# Mutating a helical minibinder against a nucleotidyltransferase family protein

The target is a nucleotidyltransferase family protein from Paenibacillus alginolyticus.

Target sequence: MIMPKLIEAKSVKCSTIRSLNQSEISAIHDLYPLIVREFGPIEIILFGSKARGDHTEYSDVDLLIFTSAKDNWTNLSKLSSITFDVNIKYGTGLSCKIANVSQWEDPDYFTLPFPKNVREAAINIVL

Starting binder sequence: DEDEIDEELVEMIADNQKKFRKALKMIEDAGDDGESSEKYYFIFRRFLKQLESDLKWFEERFGLL

The two are predicted to dock like this:
């Protein structure tokens, strides 16, 4: 399974997430198959202000991409290139990060501030 | 490992140079289509935010800041 069990994120259909506008929903739908082609099976986790509900109209959409791919520059560059193209196409502000499943299963990592902040308001996006 | 950091920094810079050239091409195409300067600004702003994000990832990964 791609998403680690340590994240207690409820699954929500992308089109019903109130903090996302229609362009952002369409962008995520286009983004998903492009990332799967590059990295294989993934899970997409919404975090940050749009998951917490304290976002502004200028807030980016913070997305965590759970994958078996390593979080290194080569993979981040590929993800960033895909994300940039989708953002220009839809006029959106998607911000994607790699979450390597093995790293997130490590208790020494999972207790750090960033993974902890994600767990507090994560939404598993179902397409 | 310092050599590894230098290699990744050069690769990050080269990749961002490619992204910048792509952004410029998109702006040129928008101009040819008669798009407003708002579109040019949006494309440029997205590139700048991506560059900032890449640099932050690099700094955090290698403990530079």
């Amino acid at each position: 399974m791609i998403m680690p069990k340590l994240i207690e994120a409820k699954s929500v259909k992308c089109s019903t997430i109130r903090s996302l506008n229609q362009s952002e929903i369409s962008a995520i739908h286009d983004l998903y198959p492009l990332i799967v082609r590059e990295f294989g099976p993934i899970e997409i986790i919404l975090f940050g202000s749009k998951a917490r509900g304290d976002h502004t109209e200028y807030s980016d959409v913070d997305l965590l991409i759970f994958t078996s791919a390593k979080d290194n520059w080569t993979n981040l560059s590929k993800l960033s290139s895909i994300t940039f193209d989708v953002n220009i196409k839809y006029g959106t502000g998607l911000s994607c990060k790699i979450a390597n499943v093995s790293q997130w299963e490590d208790p020494d990592y999972f207790t750090l501030p960033f993974p902890k902040n994600v767990r507090e308001a994560a939404i598993n996006i179902v397409l | 490992d310092e050599d590894e950091i230098d290699e990744e920094l050069v690769e990050m810079i080269a990749d961002n140079q490619k992204k910048f050239r792509k952004a410029l091409k998109m702006i040129e195409d928008a101009g040819d289509d008669g798009e407003s300067s708002e579109k040019y600004y949006f494309i440029f702003r997205r590139f700048l935010k991506q560059l900032e994000s890449d640099l932050k990832w690099f700094e955090e990964r290698f403990g530079l800041l």

All structures and outcomes described here are computed predictions rather than measurements, and real binding may differ.

## 1. F47L

F47L, in the binder's second helix, weakens predicted binding relative to the starting design. Leucine still touches target Phe84, as phenylalanine does, but the smaller side chain probably makes a poorer partner for that ring. The binder's first helix also loses contacts: Glu11 and Met26 no longer rest against target Trp73 and Phe84, respectively, and Asp15 loses its hydrogen bond to Trp73. The starting design remains the running best.

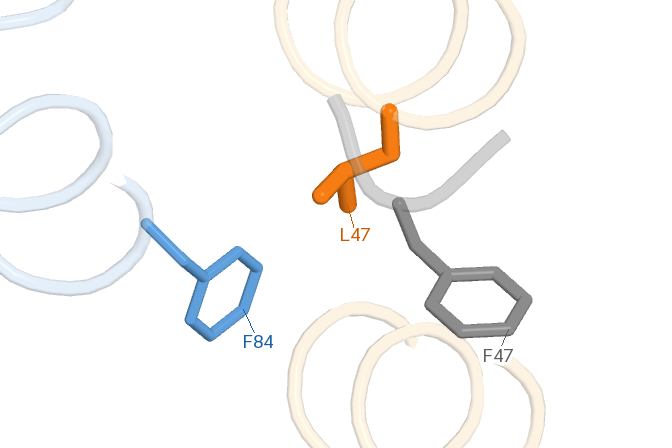
F47L beside target Phe84, with the old side chain in gray, the new one in orange and the target in blue. Here and below, any dashes link polar atoms that lie close in one sampled model; the text follows the consensus of the predictions, so the two can differ.

## 2. R46W

Predicted binding is far weaker with R46W, also in the second helix. The binder's Arg46 forms a salt bridge with target Asp60 while lying against target Phe84 and Ile88, a pairing of roles that suits its charged tip and long, flexible stem. Tryptophan is bulky and neutral, so it cannot supply the salt bridge. The variant cannot be placed reliably on the target, leaving its contacts uncertain, and Arg46 stays.

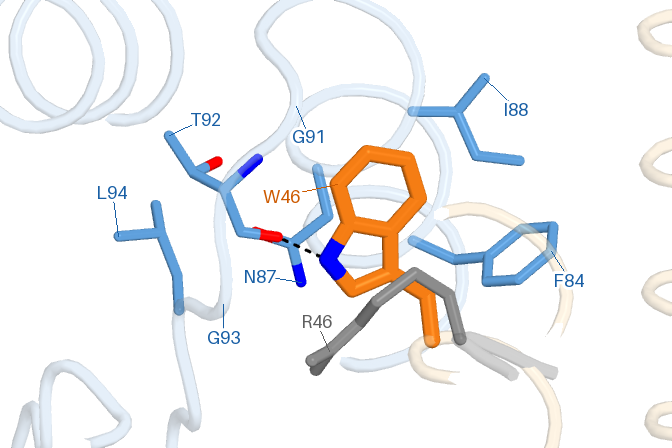
R46W with target residues including Phe84, Asn87 and Ile88.

## 3. M12I

M12I, in the first helix, gives weaker predicted binding and is set aside. Both methionine and isoleucine touch target Trp73. Elsewhere, binder Asp15 loses its hydrogen bond to Trp73 and binder Met26 leaves target Phe84, while binder Lys19 and Phe42 pick up contacts with target Ser80 and Asn87, respectively. Isoleucine branches close to the backbone and may shift how the helix sits in this design.

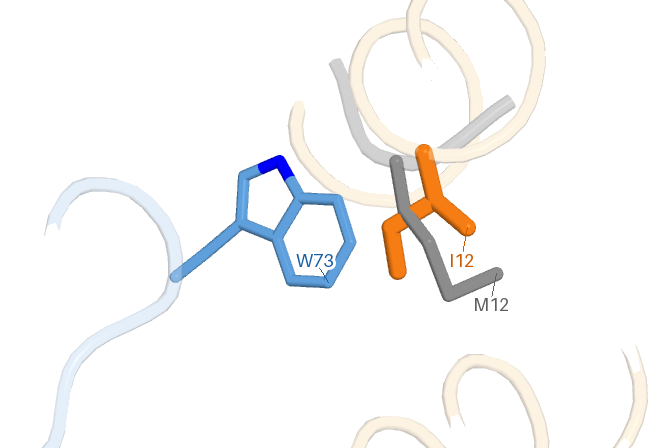
M12I next to target Trp73.

## 4. R46Y

With R46Y in the second helix, predicted binding is much weaker, and the starting design holds. As with tryptophan, no trustworthy bound arrangement emerges. Tyrosine's hydroxyl can form hydrogen bonds, but it has no positive charge to offer target Asp60. Its rigid ring may also fit poorly where arginine runs past target Phe84 and Ile88.

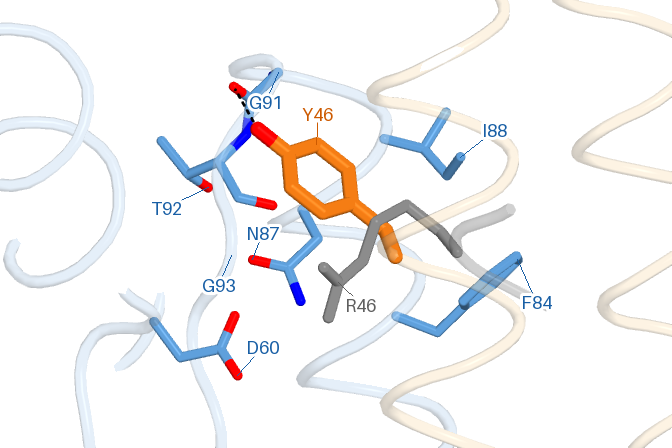
R46Y with target residues including Asp60, Phe84 and Ile88.

## 5. M26Y

M26Y, in the first helix, strengthens predicted binding, and this variant becomes the running best. Tyrosine keeps methionine's contacts with target Phe84 and Ile88 and adds a hydrogen bond to target Asp85. A ring with a polar tip seems well suited to a hydrophobic patch bordered by an acidic residue.

Neighboring changes may contribute too. Binder Lys22 now touches Phe84 and hydrogen bonds to target Ser81, and binder Lys19 gains a hydrogen bond to target Ser80 as binder Gln50 loses its own.

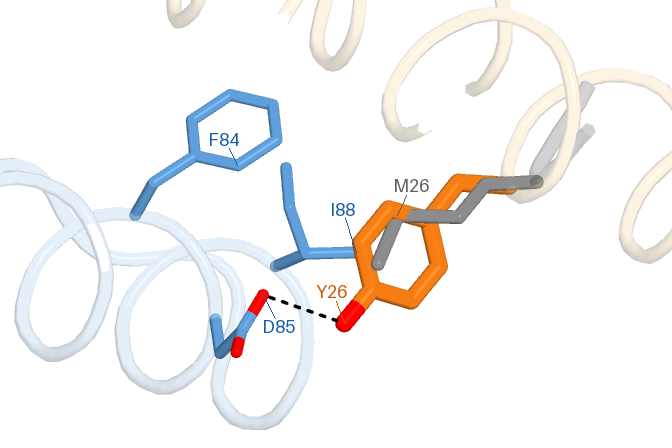
M26Y alongside target Phe84, Asp85 and Ile88.

## 6. R46H

Adding R46H to the M26Y design makes predicted binding far weaker, so it is not kept. In the running best, this second-helix arginine pairs with target Asp60 and lies along target Phe84, Ile88 and Gly93. Histidine retains Phe84, touches target Asn87 and hydrogen bonds to the backbone of target Thr92, but gives up the rest. The short, mostly neutral ring apparently cannot make up for arginine's reach and charge.

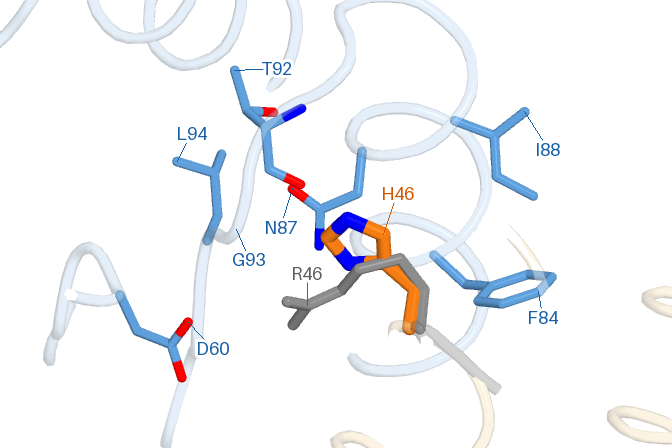
R46H among target residues including Asp60, Phe84, Asn87 and Thr92.

## 7. Y26L

Y26L, in the first helix, is predicted to bind more weakly than the running best. Leucine reaches target Ile88 but loses tyrosine's contact with target Phe84 and its hydrogen bond to target Asp85. Binder Ala23 also parts from Phe84, and the hydrogen bonds around target Ser80 and Ser81 change. Hydrophobicity alone seems insufficient here, with length and a polar tip likely to matter as well. Tyr26 stays.

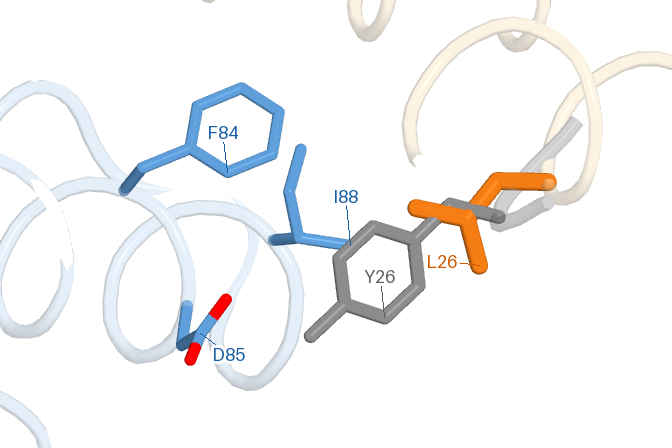
Y26L near target Phe84, Asp85 and Ile88.

## 8. A23F

Predicted binding weakens sharply with A23F in the first helix, and the mutation is dropped. The methyl group of binder Ala23 sits against target Phe84. With phenylalanine there, the binder's placement is too uncertain for contacts to be read. A plausible explanation is crowding: where alanine already reaches the target, there may be no room for a whole ring.

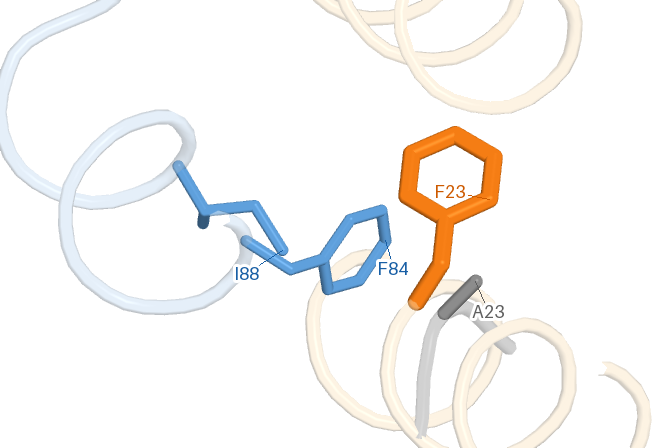
A23F with target Phe84 and Ile88.

## 9. Y26K

Y26K puts lysine in the first helix, and predicted binding is far weaker. Its hydrocarbon stem still touches target Phe84 and Ile88, but the hydrogen bond to target Asp85 disappears and no salt bridge replaces it. At target Ser80, hydrogen bonds from binder Gln50 and Asp54 replace that from Lys19. The contacts alone do not explain why the loss exceeds leucine's, though holding a charge beside a hydrophobic patch may be costly. Tyr26 is retained.

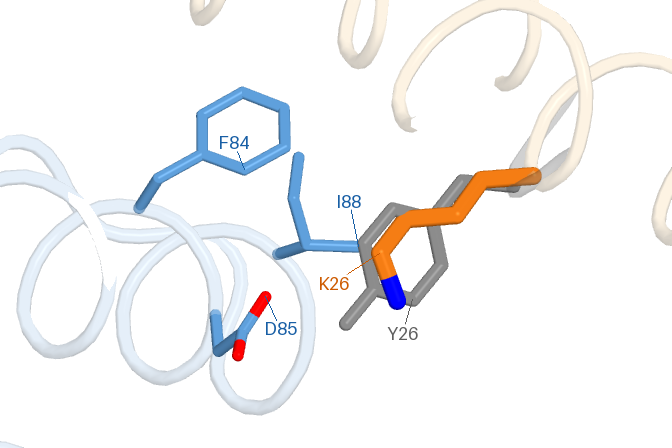
Y26K beside target Phe84, Asp85 and Ile88.

## 10. A23G

The first-helix mutation A23G leads to weaker predicted binding, so alanine stays. Without the methyl group, the position only grazes target Phe84. Binder Lys22 and Tyr26 also lose contact with that ring, and Lys22 loses its hydrogen bond to target Ser81. Glycine tends to destabilize helices, which may add to the cost. Together with A23F, this suggests a space sized for a small side chain.

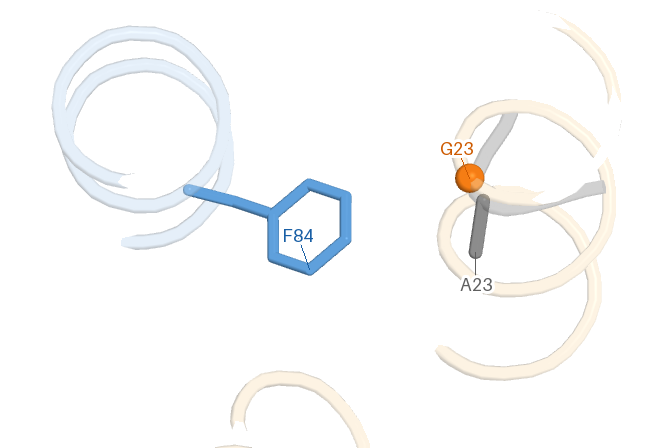
A23G next to target Phe84.

## 11. K19E

K19E reverses a charge in the first helix and gives stronger predicted binding. The running best is now M26Y+K19E. Where lysine hydrogen bonds to target Ser80, glutamate rests against target Ser81 and hydrogen bonds to it. Binder Asp54 gains a hydrogen bond to Ser80, while binder Asp15 loses its bond to target Ser77.

A carboxylate is a good acceptor for a serine hydroxyl, so the gain may reflect better pairing with these serines. Glutamate could also steady the helix by attracting binder Lys22, about a turn away.

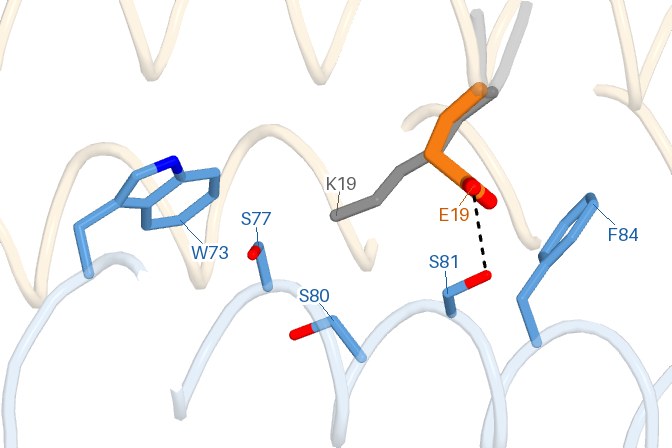
K19E with target residues including Ser77, Ser80 and Ser81.

## 12. R46H

On the M26Y+K19E background, R46H again leaves predicted binding much weaker and is discarded. Histidine makes the same exchange as before, keeping target Phe84 and reaching Asn87 and the Thr92 backbone at the expense of Asp60, Ile88 and Gly93. Binder Asp15 regains its hydrogen bond to target Ser77, and binder Asp54 loses its bond to target Ser80. The repeat suggests that the second helix's preference for arginine holds with either residue at position 19.

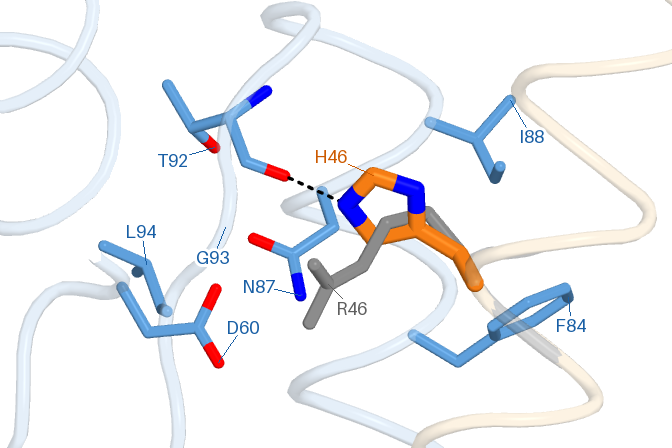
R46H near target residues including Asp60, Asn87, Ile88 and Thr92.

## 13. D15N

Predicted binding is far weaker after D15N in the first helix. Asparagine is almost the same size as aspartate and still touches target Trp73, but the hydrogen bond to that residue is gone. A neutral amide is generally a poorer acceptor than a carboxylate for tryptophan's ring NH, which may explain part of the drop. Binder Glu11 also loses contact with Trp73, and binder Asp54 no longer bonds to target Ser80. Asp15 is kept.

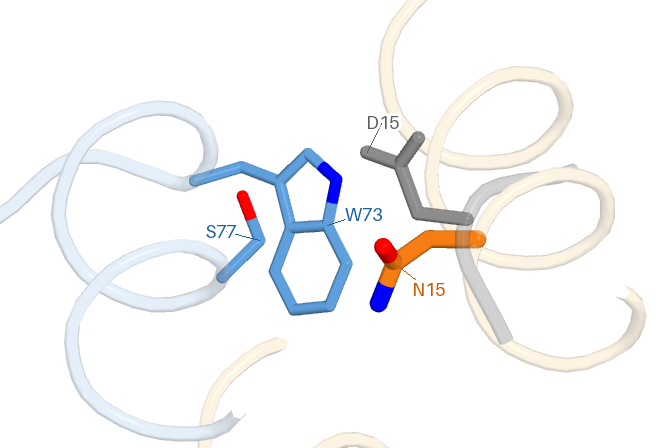
D15N alongside target Trp73 and Ser77.

## 14. F42R

F42R, in the second helix, weakens predicted binding and is not carried forward. Binder Phe42 covers target Ile88 and Gly91, whereas arginine merely brushes Gly91. This nonpolar surface probably suits a flat hydrophobic ring better than a charged group. Binder Lys22 gains a hydrogen bond to the backbone of target Ser81 and binder Arg46 reaches target Asn87, but these do not offset the loss.

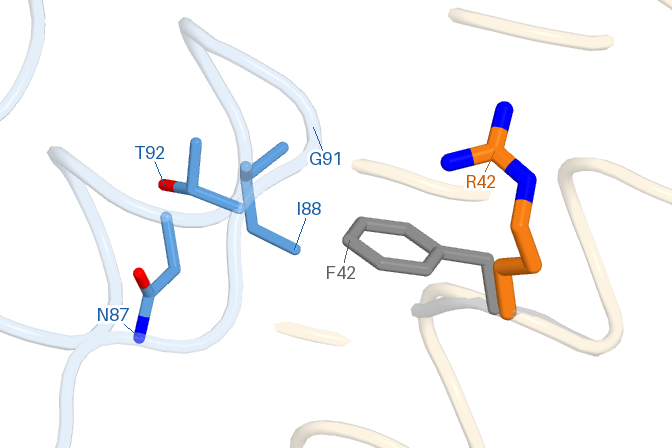
F42R with target Asn87, Ile88, Gly91 and Thr92.

## 15. R46K

R46K preserves the positive charge at this second-helix position, and predicted binding is weaker. Lysine still lies against target Phe84 and Ile88 but loses the salt bridge to target Asp60 and the contact with target Gly93. Arginine's longer reach and broader charged tip therefore seem to matter. The penalty is smaller than with the ring-bearing replacements, perhaps because lysine's flexible stem preserves more of the fit. Arg46 remains.

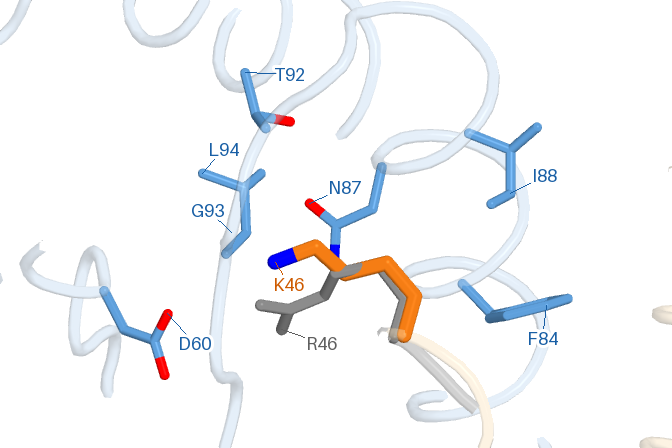
R46K among target residues including Asp60, Phe84, Ile88 and Gly93.

## 16. E8Q

With E8Q, early in the first helix, predicted binding is essentially unchanged, and the running best keeps Glu8. Glutamine stays against target Trp73 but loses glutamate's hydrogen bond to its backbone. Elsewhere, binder Lys22 gains a bond to the backbone of target Ser81, and binder Asp54 loses its bond to target Ser80. Exchanging an acid for its amide appears to matter much less here than at position 15, even though both positions touch the same tryptophan.

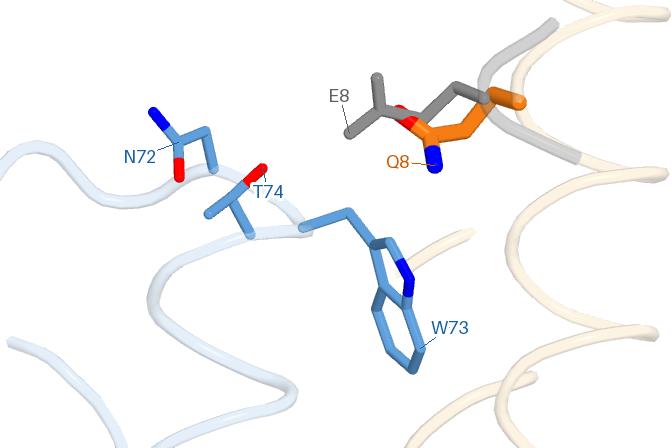
E8Q beside target Asn72, Trp73 and Thr74.

## 17. M12I

M12I, now in the first helix of M26Y+K19E, leaves predicted binding about the same and is not adopted. Isoleucine again maintains contact with target Trp73. Binder Trp57 and Arg61 lose some of their hold on target Asp71, binder Asp54 loses its bond to target Ser80, and binder Lys22 gains a bond to the backbone of target Ser81.

Unlike in variant 3, the hydrogen bond from binder Asp15 to Trp73 survives, which may be why the mutation is tolerated. A mutation's effect can depend on the sequence around it.

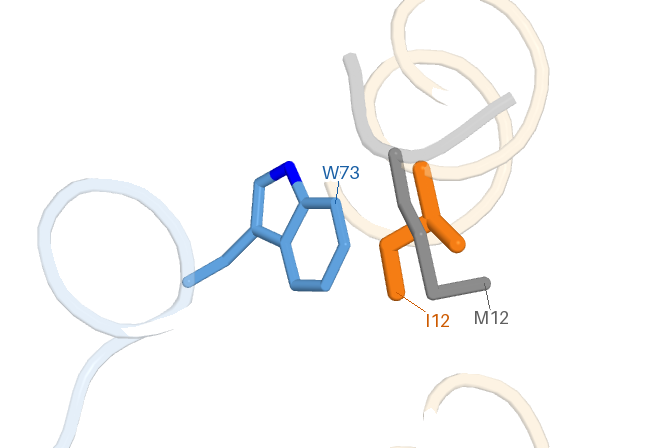
M12I with target Trp73.

## 18. W57E

W57E, late in the second helix, makes predicted binding far weaker, so tryptophan stays. Binder Trp57 hydrogen bonds to target Asp71 and spreads across target Asp71, Asn72, Trp73 and Leu76. Of these, glutamate keeps only Leu76, although it forms a salt bridge with target Lys97. Binder Asp15 also stops resting against Trp73. The new ion pair, along with added hydrogen bonds from the first helix, apparently cannot replace the broad surface of the indole ring.

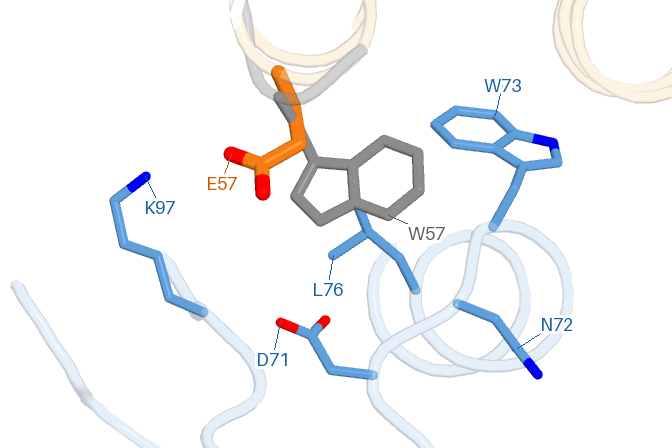
W57E with target Asp71, Asn72, Trp73, Leu76 and Lys97.

## The final design and what the predictions favor

The overall best is M26Y+K19E, whose predicted binding is far stronger than that of the starting design and whose interface is modelled with confidence.

Final binder sequence: DEDEIDEELVEMIADNQKEFRKALKYIEDAGDDGESSEKYYFIFRRFLKQLESDLKWFEERFGLL

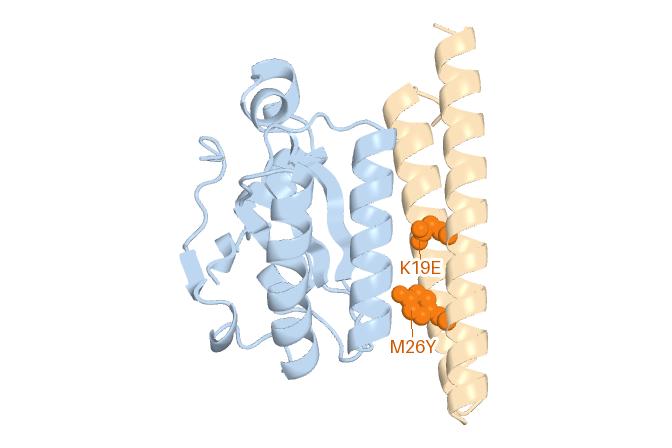
The whole final complex, with the target in pale blue, the binder in pale orange and the side chains changed by M26Y+K19E as orange spheres.

The predictions favor a binder that covers the target's hydrophobic patches, around Phe84 and Ile88 and around Trp73, while pairing with the polar groups at their edges.

At Phe84 and Ile88, the preferred binder residues are aromatic at positions 42 and 47, a small alanine at 23, and tyrosine at 26, which also hydrogen bonds to target Asp85. Arginine at 46 links this patch to target Asp60 and outperforms every replacement tried.

Around target Trp73, the predictions favor a broad tryptophan ring at binder position 57 and a hydrogen-bonding aspartate at 15. Position 8 tolerates glutamine, while the tolerance of position 12 for isoleucine depends on the background. Between the patches, glutamate is favored over lysine at binder position 19, where it meets target Ser81.

The predictions argue against rings at binder position 46, a bulky residue or glycine at 23, leucine at 26 or 47, and asparagine at 15. They also disfavor trading the aromatic side chains at 26, 42 and 57 for the charged ones tried, even when a new salt bridge forms.